A tyrosine on one helix of HmoA, a heme-degrading monooxygenase from Pseudomonadota, lies where a strand, a helix and the tail of a 77-residue minibinder all meet their target. The structures and binding outcomes described here come from computational prediction, and none has been measured.

The target's sequence is: MIGEVVVIGDLKLRDGVQAEEYDRLGERMYGIVSGLPGFLSLKSFKADDGEELTVFRFASEEALEAWRTHPEHVETMKRGHAEFYSSGFLQICKVIREVGPFKHA

The binder starts as: MTVKIGDKELKLKEEEFKKILSELKIVSAEPRMEDGKAFLLARNKNGEKYEFELLDDNGNPSIKLALSVFGAMAFFI

Modelled complex:
């Protein structure tokens, strides 16, 4: 939909990250984001060469802003940069044109 | 963990399920909670769709498992 926000990201974990703590925080973050008005989906992709990509979709910039500024998410982002991630990127995109979904017989 | 798909139920370790996803050639996946159940909605390279219901060792729905068995988690940015 025009006006939707798409977040595209890839993040690399540091060596030695405690998987249990990382997974616990991920579960908490999913519980928060998936309960926010305007969260649409999260989908992960893996290419044959091992490249991974995650795509979040939000109904609006306001919906994304509610997630981006959520106090527990803000604190978890600080931990992500300080403790969990060695490298990565994030792109926040606004849908300005949409074609489809199509269905042809 | 326990993985349910269709009328099948498998009791296995997380690493064994990751291997099954690789053998099925899963290329995309989406976690989803519906009606108190936790799912991993997956698609393989041939476009075949899988709906895996995931339970932890205590028999509880586990979205944590759905988040840990496939792909990166970009929650923390």
């Amino acid at each position: 939909m025009i006006g939707e926000v798409v977040v595209i990201g890839d993040l690399k974990l540091r060596d030695g990250v405690q998987a249990e703590e990382y997974d616990r925080l991920g579960e908490r973050m999913y519980g928060i984001v998936s309960g926010l008005p305007g969260f649409l989906s999260l989908k992960s992709f893996k290419a044959d060469d091992g490249e991974e990509l995650t795509v979040f979709r939000f109904a609006s910039e306001e919906a994304l802003e509610a997630w981006r500024t959520h106090p527990e998410h803000v604190e978890t982002m600080k931990r992500g940069h300080a403790e969990f991630y060695s490298s990565g990127f994030l792109q926040i995109c606004k849908v300005i044109r949409e074609v489809g979904p199509f269905k042809h017989a | 963990m326990t993985v349910k798909i269709g009328d099948k139920e498998l009791k296995l370790k997380e690493e064994e399920f990751k291997k099954i996803l690789s053998e099925l050639k899963i290329v995309s996946a989406e976690p989803r909670m519906e009606d108190g159940k936790a799912f991993l909605l997956a698609r393989n390279k041939n476009g075949e769709k899988y709906e895996f219901e995931l339970l932890d060792d205590n028999g509880n729905p586990s979205i944590k498992l759905a988040l840990s068995v496939f792909g990166a988690m970009a929650f923390f940015i």

That tyrosine is the target's Tyr30. Nearby, the binder's third strand pairs with a target strand through backbone hydrogen bonds to Ser44 and Lys46. The binder's second helix lies against the helix carrying Tyr30, and its tail, a loop from Gly71 to Ile77, reaches between the target's helices and sheet. Each candidate is made by mutating the parent, the best binder so far.

What happens when S28W in the third strand joins I63A and F70N in the second helix? The predicted effect is strongly negative, and no reliable pose emerges. In the parent, Ser28 and Phe70 both touch the target's Phe45, and Ile63 rests on target Tyr30. Lost hydrophobic surface or crowding by tryptophan could be responsible.

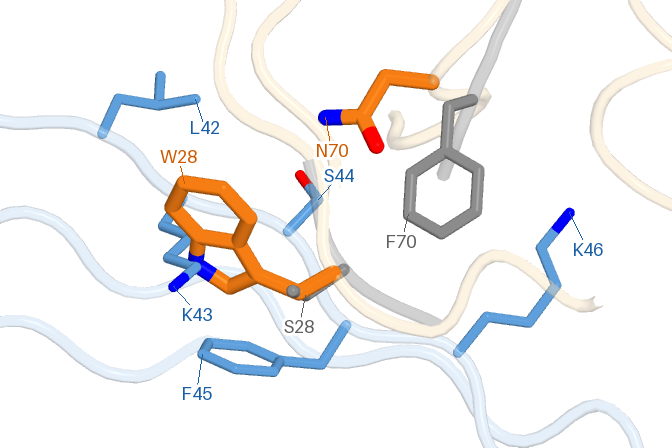
F70N and S28W are overlaid on the parent's pose by target Ser44, Phe45 and Lys46, with old side chains gray, new ones orange and target residues blue. Throughout, dashed lines are the polar contacts of just the one model drawn; the text counts only contacts that most of the models share.

How does G71L, at the start of the tail, fare? It is predicted to be deleterious. Like glycine, leucine only grazes the target, and the binder's neighboring Ala72 loses its backbone hydrogen bonds to target Glu52 and Thr54. Glycine may allow a turn that other residues make less easily.

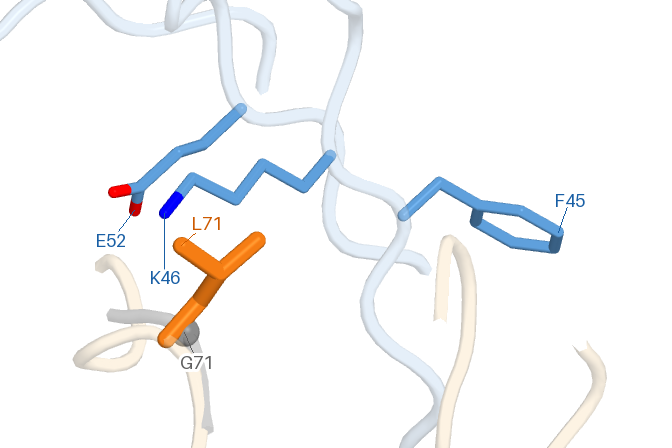
G71L appears near target Phe45, Lys46 and Glu52, with the parent overlaid on the new pose.

What about G71R, together with S68Y and F70V in the second helix? The predicted effect is negative. Arg71 gains a salt bridge to target Glu52, but Val70 gives up phenylalanine's contacts with target Ser44 through Lys46 for Leu42, and the binder's Ala72 loses the same hydrogen bonds as before. This again fits a role for glycine, though the mutations cannot be separated.

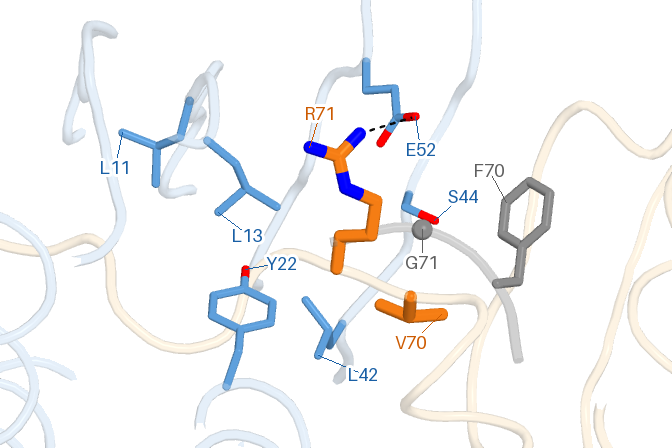
G71R and F70V appear near target Leu42, Ser44 and Glu52, with the parent overlaid on the new pose.

What does an aromatic ring do in the second helix, as in L67F? This candidate is predicted to be deleterious. Phenylalanine keeps leucine's contacts with target Glu27 and Tyr30 and adds Gly26, so the contacts do not explain the decline.

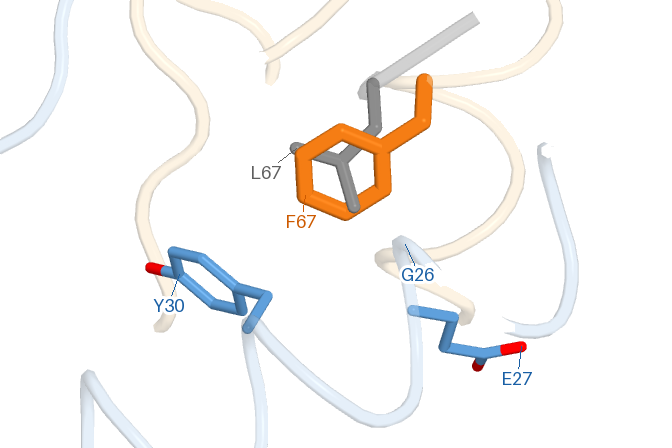
L67F is shown with target Gly26, Glu27 and Tyr30.

Suppose the strand takes A29T while the helix takes I63Y and K64Y: what follows? A large negative effect is predicted, and the binder cannot be placed with confidence. Tyrosine cannot reproduce the salt bridge from the parent's Lys64 to target Glu20, and the new rings may crowd the target's helix.

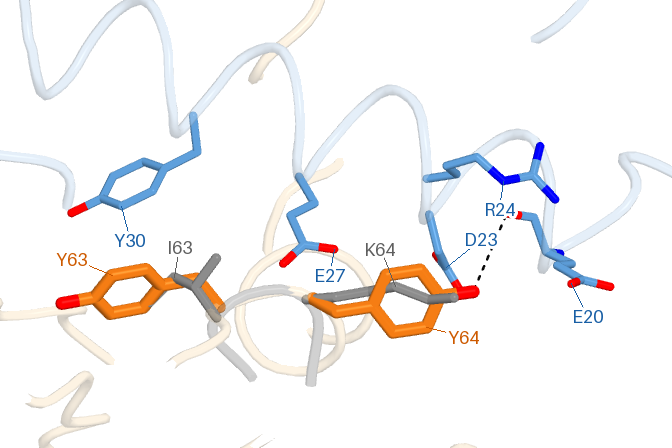
K64Y and I63Y are shown with target Glu20, Asp23, Glu27 and Tyr30.

Where does L67Q lead when combined with F75L and I77S in the tail? The combination is predicted to be deleterious. The parent's Phe75 occupies a largely hydrophobic pocket formed by target Gly26, Met29, Tyr30, Leu42 and Phe56, whereas Leu75 lies against target Thr76 and Tyr85. Ser77 also loses isoleucine's packing against target Leu11 and Leu90. Poorer hydrophobic burial is a plausible cause.

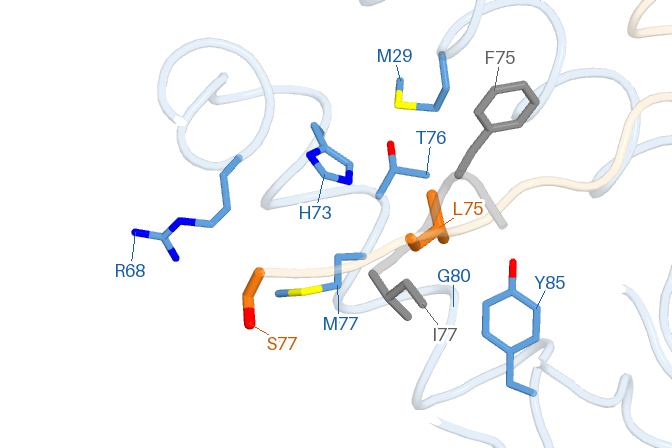
F75L and I77S are shown with target Met29, His73, Thr76, Met77 and Tyr85.

How does the third strand respond to P31Y? Its predicted effect is negative. Tyrosine has the backbone NH that proline lacks, and it adds backbone hydrogen bonds with target Leu42 and Tyr30. However, the binder's Leu67 leaves target Tyr30, and its Ala72 loses the bond to target Glu52. These shifts may outweigh the gains.

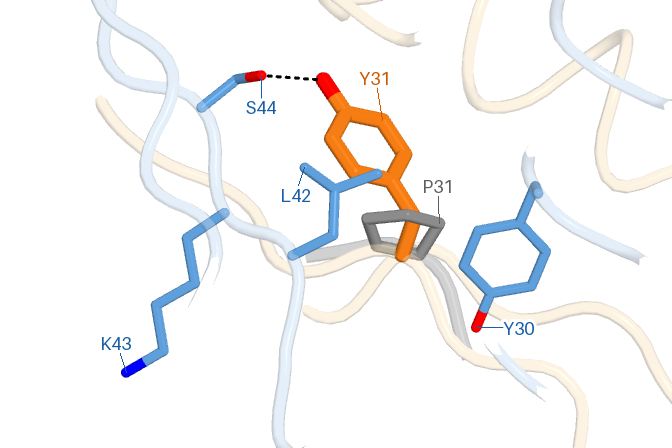
P31Y is shown with target Tyr30 and Leu42.

And L67Q on its own? It is predicted to be deleterious. Glutamine touches target Gly26, Glu27 and Tyr30, just as phenylalanine does, while the tail loses contacts with target Glu52 and Gly80. Since both a polar and an aromatic replacement fall short, leucine's shape may suit this spot.

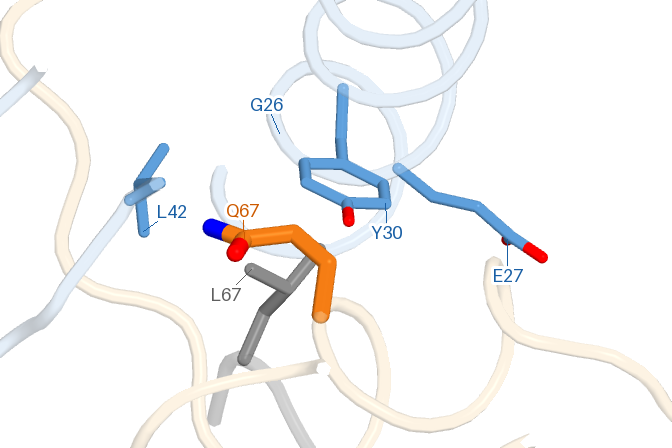
L67Q is shown with target Gly26, Glu27, Tyr30 and Leu42.

What if the tail takes M73W, F76Y and I77V? The predicted effect is negative. The parent's Phe76 nestles among target residues including Tyr22, Leu25, Met29 and Tyr85, but Tyr76 finds no lasting contact, perhaps because its hydroxyl is costly to bury. Trp73 trades methionine's backbone hydrogen bonds for contact with target Leu42, and the shorter Val77 leaves target Leu11 and Leu90. Any of these changes could contribute.

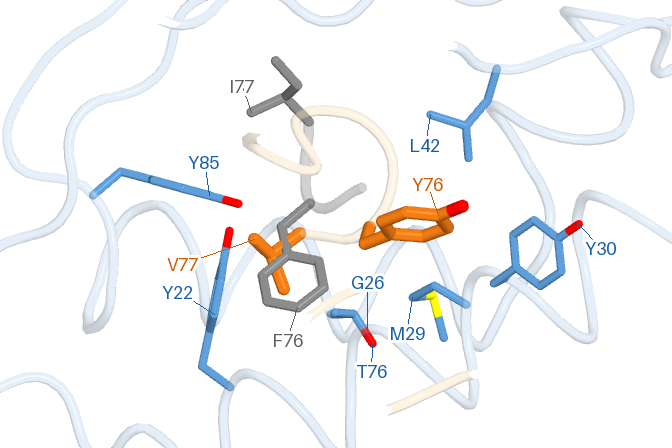
F76Y and I77V appear with target Tyr22, Met29 and Tyr85, with the parent overlaid on the new pose.

What comes of changing the middle of the tail with M73K, A74I and F75I? The predicted effect is positive, and this candidate becomes the parent. Where Met73 offers backbone hydrogen bonds, Lys73 lays its hydrocarbon stem against target Leu11 and Leu13 and pairs its charged tip with target Glu52. Ala74 rests on target Thr54, but Ile74 reaches Gly26, Met29 and Phe56 in the target pocket that the binder's Phe75 has vacated. Ile75 makes only light contact. The tail seems to refill the pocket from a different position while gaining a salt bridge, though no single mutation can take the credit.

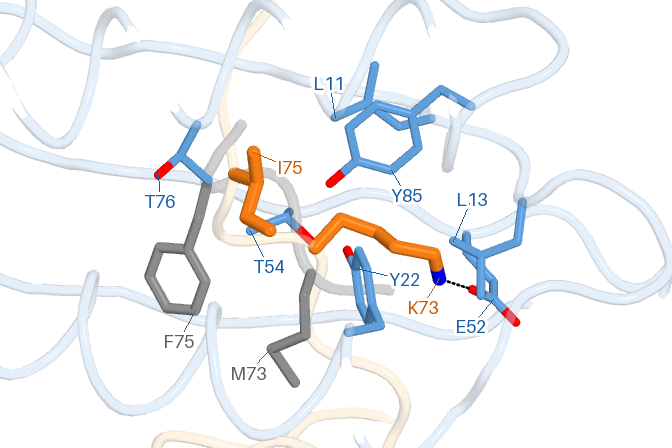
F75I and M73K are shown with target Leu11, Leu13, Tyr22, Glu52 and Tyr85.

How does this tail respond to A72L? The mutation is predicted to be beneficial, and it is carried forward into the new parent. Alanine only brushes target Tyr22, Ser44 and Thr54, whereas leucine settles against Ser44. Elsewhere, the binder's Ile75 gains contact with target Leu25 and its Pro31 gains a backbone hydrogen bond to target Tyr30, although its Phe70 leaves target Phe45. The larger side chain may help seat the tail against the sheet.

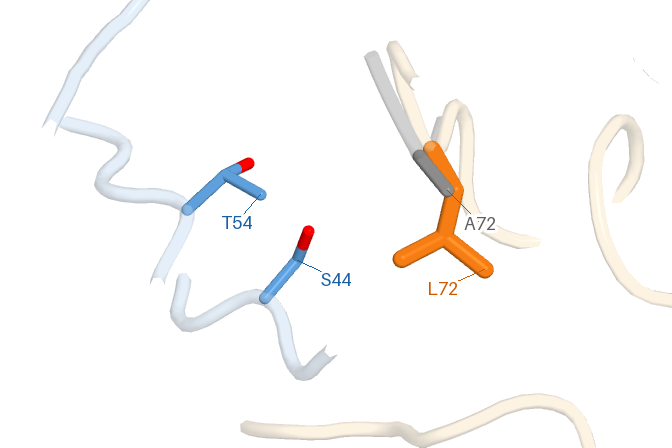
A72L is shown with target Ser44 and Thr54.

What follows from I63P in the second helix, with L72K and I74A in the tail? The combination is predicted to be strongly deleterious, and it yields no dependable pose. The parent's Ile74 now touches target Gly26, Met29, Tyr30, Leu42 and Phe56, a pocket that alanine is probably too small to fill. Proline could also disturb the helix, and lysine brings a charge to the spot where leucine meets target Ser44.

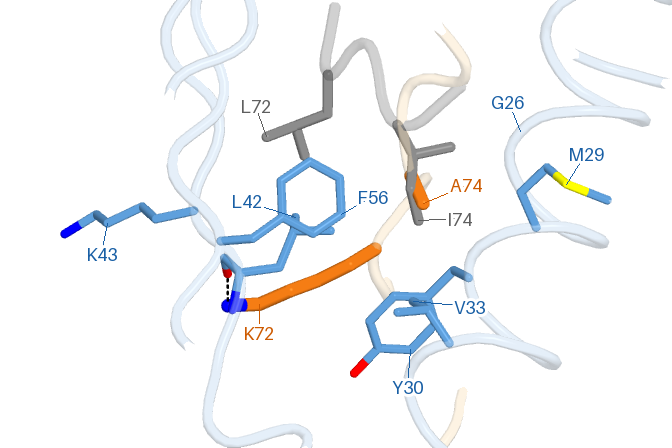
I74A and L72K are shown with target Met29, Tyr30, Leu42 and Phe56.

What does I74M do alongside V27T and R32W in the third strand? A large negative effect is predicted. The strand changes little: Thr27 keeps the backbone pairing with target Lys46, and Trp32, like arginine, only skims target Tyr30. Of isoleucine's pocket contacts, however, Met74 retains just target Met29, and the binder's Ile75 loses target Tyr22, Leu25 and Thr76. That suggests the trouble lies in the tail.

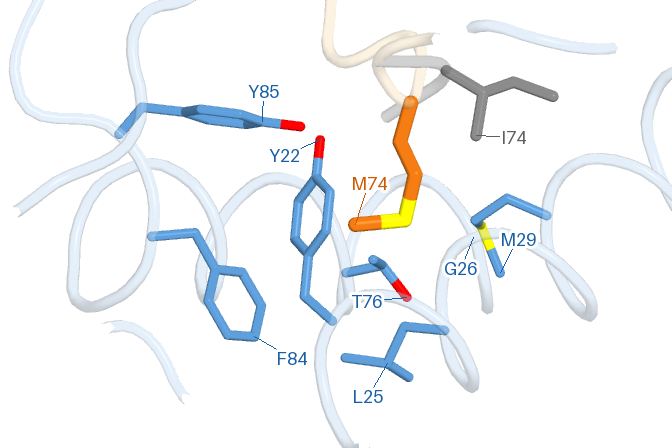
I74M is shown with target Tyr22, Leu25, Gly26 and Met29.

How do P31V in the strand and I63L and F70W in the helix work out? Their predicted effect is strongly negative. Val31 and Leu63 both stay on target Tyr30, but valine loses proline's hydrogen bond to it and its contact with target Leu42. Trp70 makes a hydrogen bond to target Ser44, which phenylalanine simply leans on, and the binder's Ile74 also loses target Leu42. Changes outside the tail may therefore unsettle its fit.

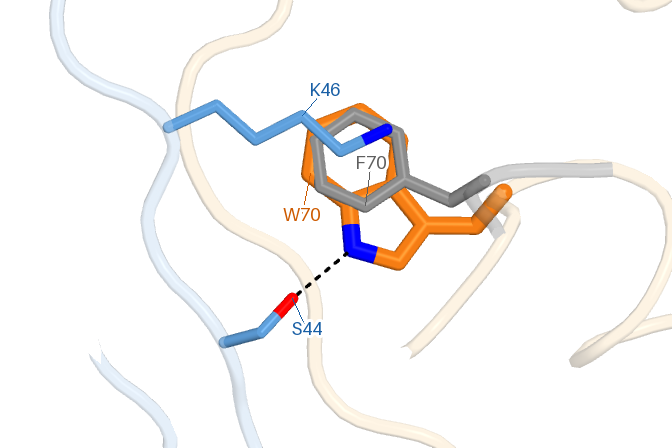
F70W appears near target Ser44 and Lys46, with the parent overlaid on the new pose.

And if strand, helix and tail each take an aliphatic swap, with P31L, I63V and I75V? This candidate is predicted to be strongly deleterious. Leu31 gains backbone pairing with target Leu42, and Val63 keeps target Tyr30 but loses Glu27. Val75 gives up isoleucine's packing against target Tyr22, Leu25, Met29 and Thr76, while the binder's Phe76 leaves target Val7, Phe56 and Trp67. The added strand pairing apparently cannot make up for these losses.

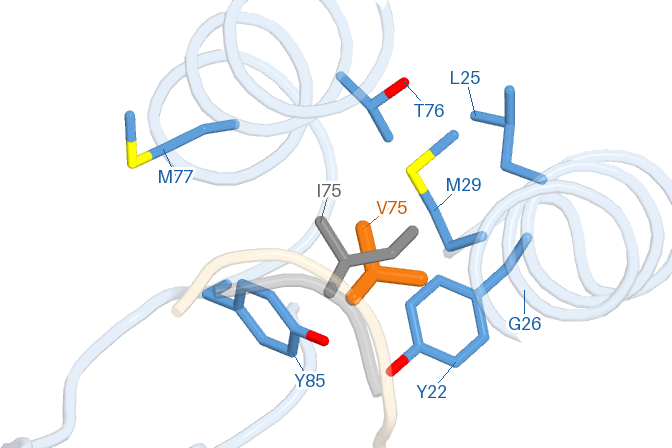
I75V is shown with target Tyr22, Leu25, Met29, Thr76 and Tyr85.

What happens with E14L in the first helix, I63P in the second and I77A at the tail's tip? The predicted effect is negative, and by a wide margin. Leu14 removes a negative charge near target Asp23 but makes no stable contact, and Pro63 keeps target Tyr30 while losing Glu27. Ala77 forfeits isoleucine's packing against target Leu11, His81 and Tyr85. Lost burial or a strained helix may outweigh any relief from charge repulsion.

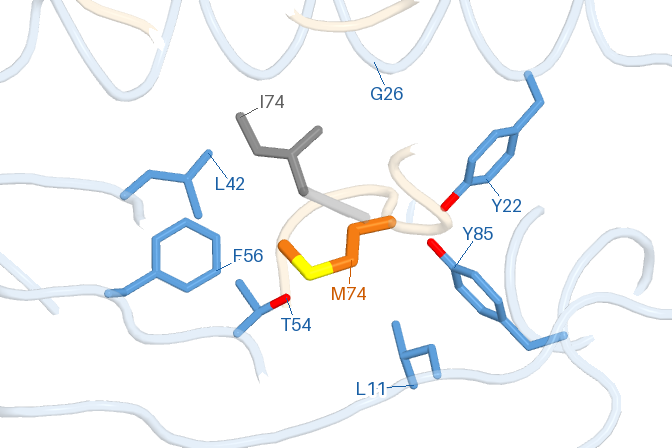
I74M is shown with target Leu11, Leu42, Thr54 and Phe56.



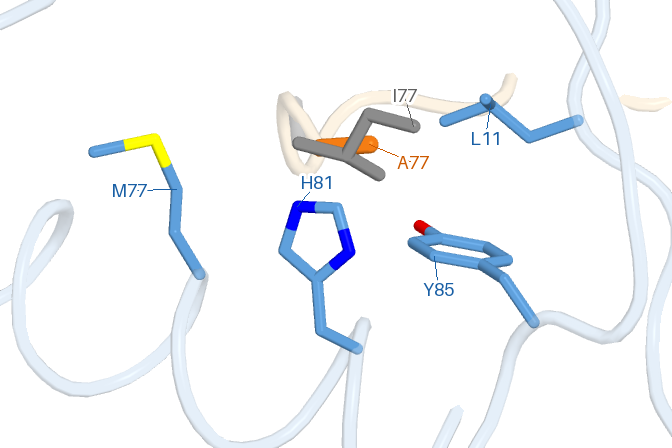
I77A is shown with target Leu11, Met77, His81 and Tyr85.

How does I74M fare when its partners in the strand are V27I and A29R? The combination is predicted to be strongly deleterious. Both strand positions keep their backbone bonds to target Lys46 and Ser44. Met74 retains target Phe56 but turns from the rest of the pocket toward Leu11 and Thr54, and the binder's Leu72 leaves target Ser44. Flexible methionine may hold this pocket less well than branched isoleucine, although it is never tested alone.

The best binder overall carries A72L, M73K, A74I and F75I, whose combined predicted effect relative to the start is strongly positive, with a confidently modelled interface. Its sequence is: MTVKIGDKELKLKEEEFKKILSELKIVSAEPRMEDGKAFLLARNKNGEKYEFELLDDNGNPSIKLALSVFGLKIIFI

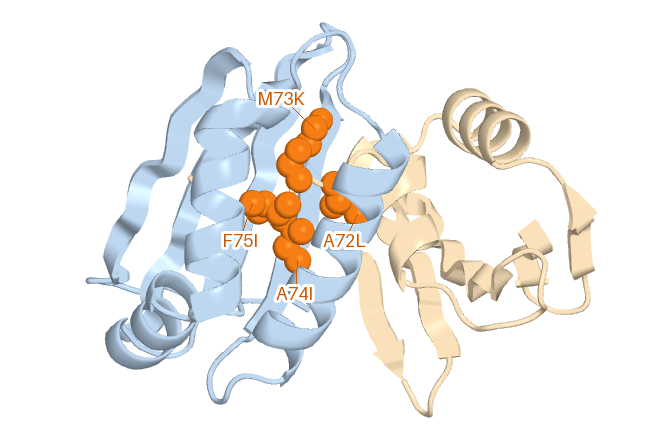
The final complex shows the target in pale blue and the binder in pale orange, with the side chains of A72L, M73K, A74I and F75I as orange spheres.

So what does this target want from a binder? The predictions favor a hydrophobic tail fitted between its helices and sheet. Binder position 72 suits leucine against target Ser44, and position 73 a lysine that lies along target Leu11 and Leu13 and pairs with Glu52. Isoleucine at 74 fills the pocket by target Met29, Tyr30 and Phe56, with another at 75 against target Tyr22 and Leu25. The binder's Phe76 reaches target Val7, Phe56 and Trp67, and its Ile77 meets target Leu11, His81 and Tyr85.

Outside the tail, the favored design keeps binder positions 27 and 29 paired with the target's strand, Pro31 and Ile63 on target Tyr30, Leu67 by target Gly26, and Phe70 against target Ser44 and Lys46. The predictions disfavor the tested replacements of the binder's Pro31, Leu67 and Gly71, as well as combinations that alter Ile63 or shrink the tail's isoleucines. They also caution against gaining a hydrogen bond or salt bridge at the cost of the tail's fit.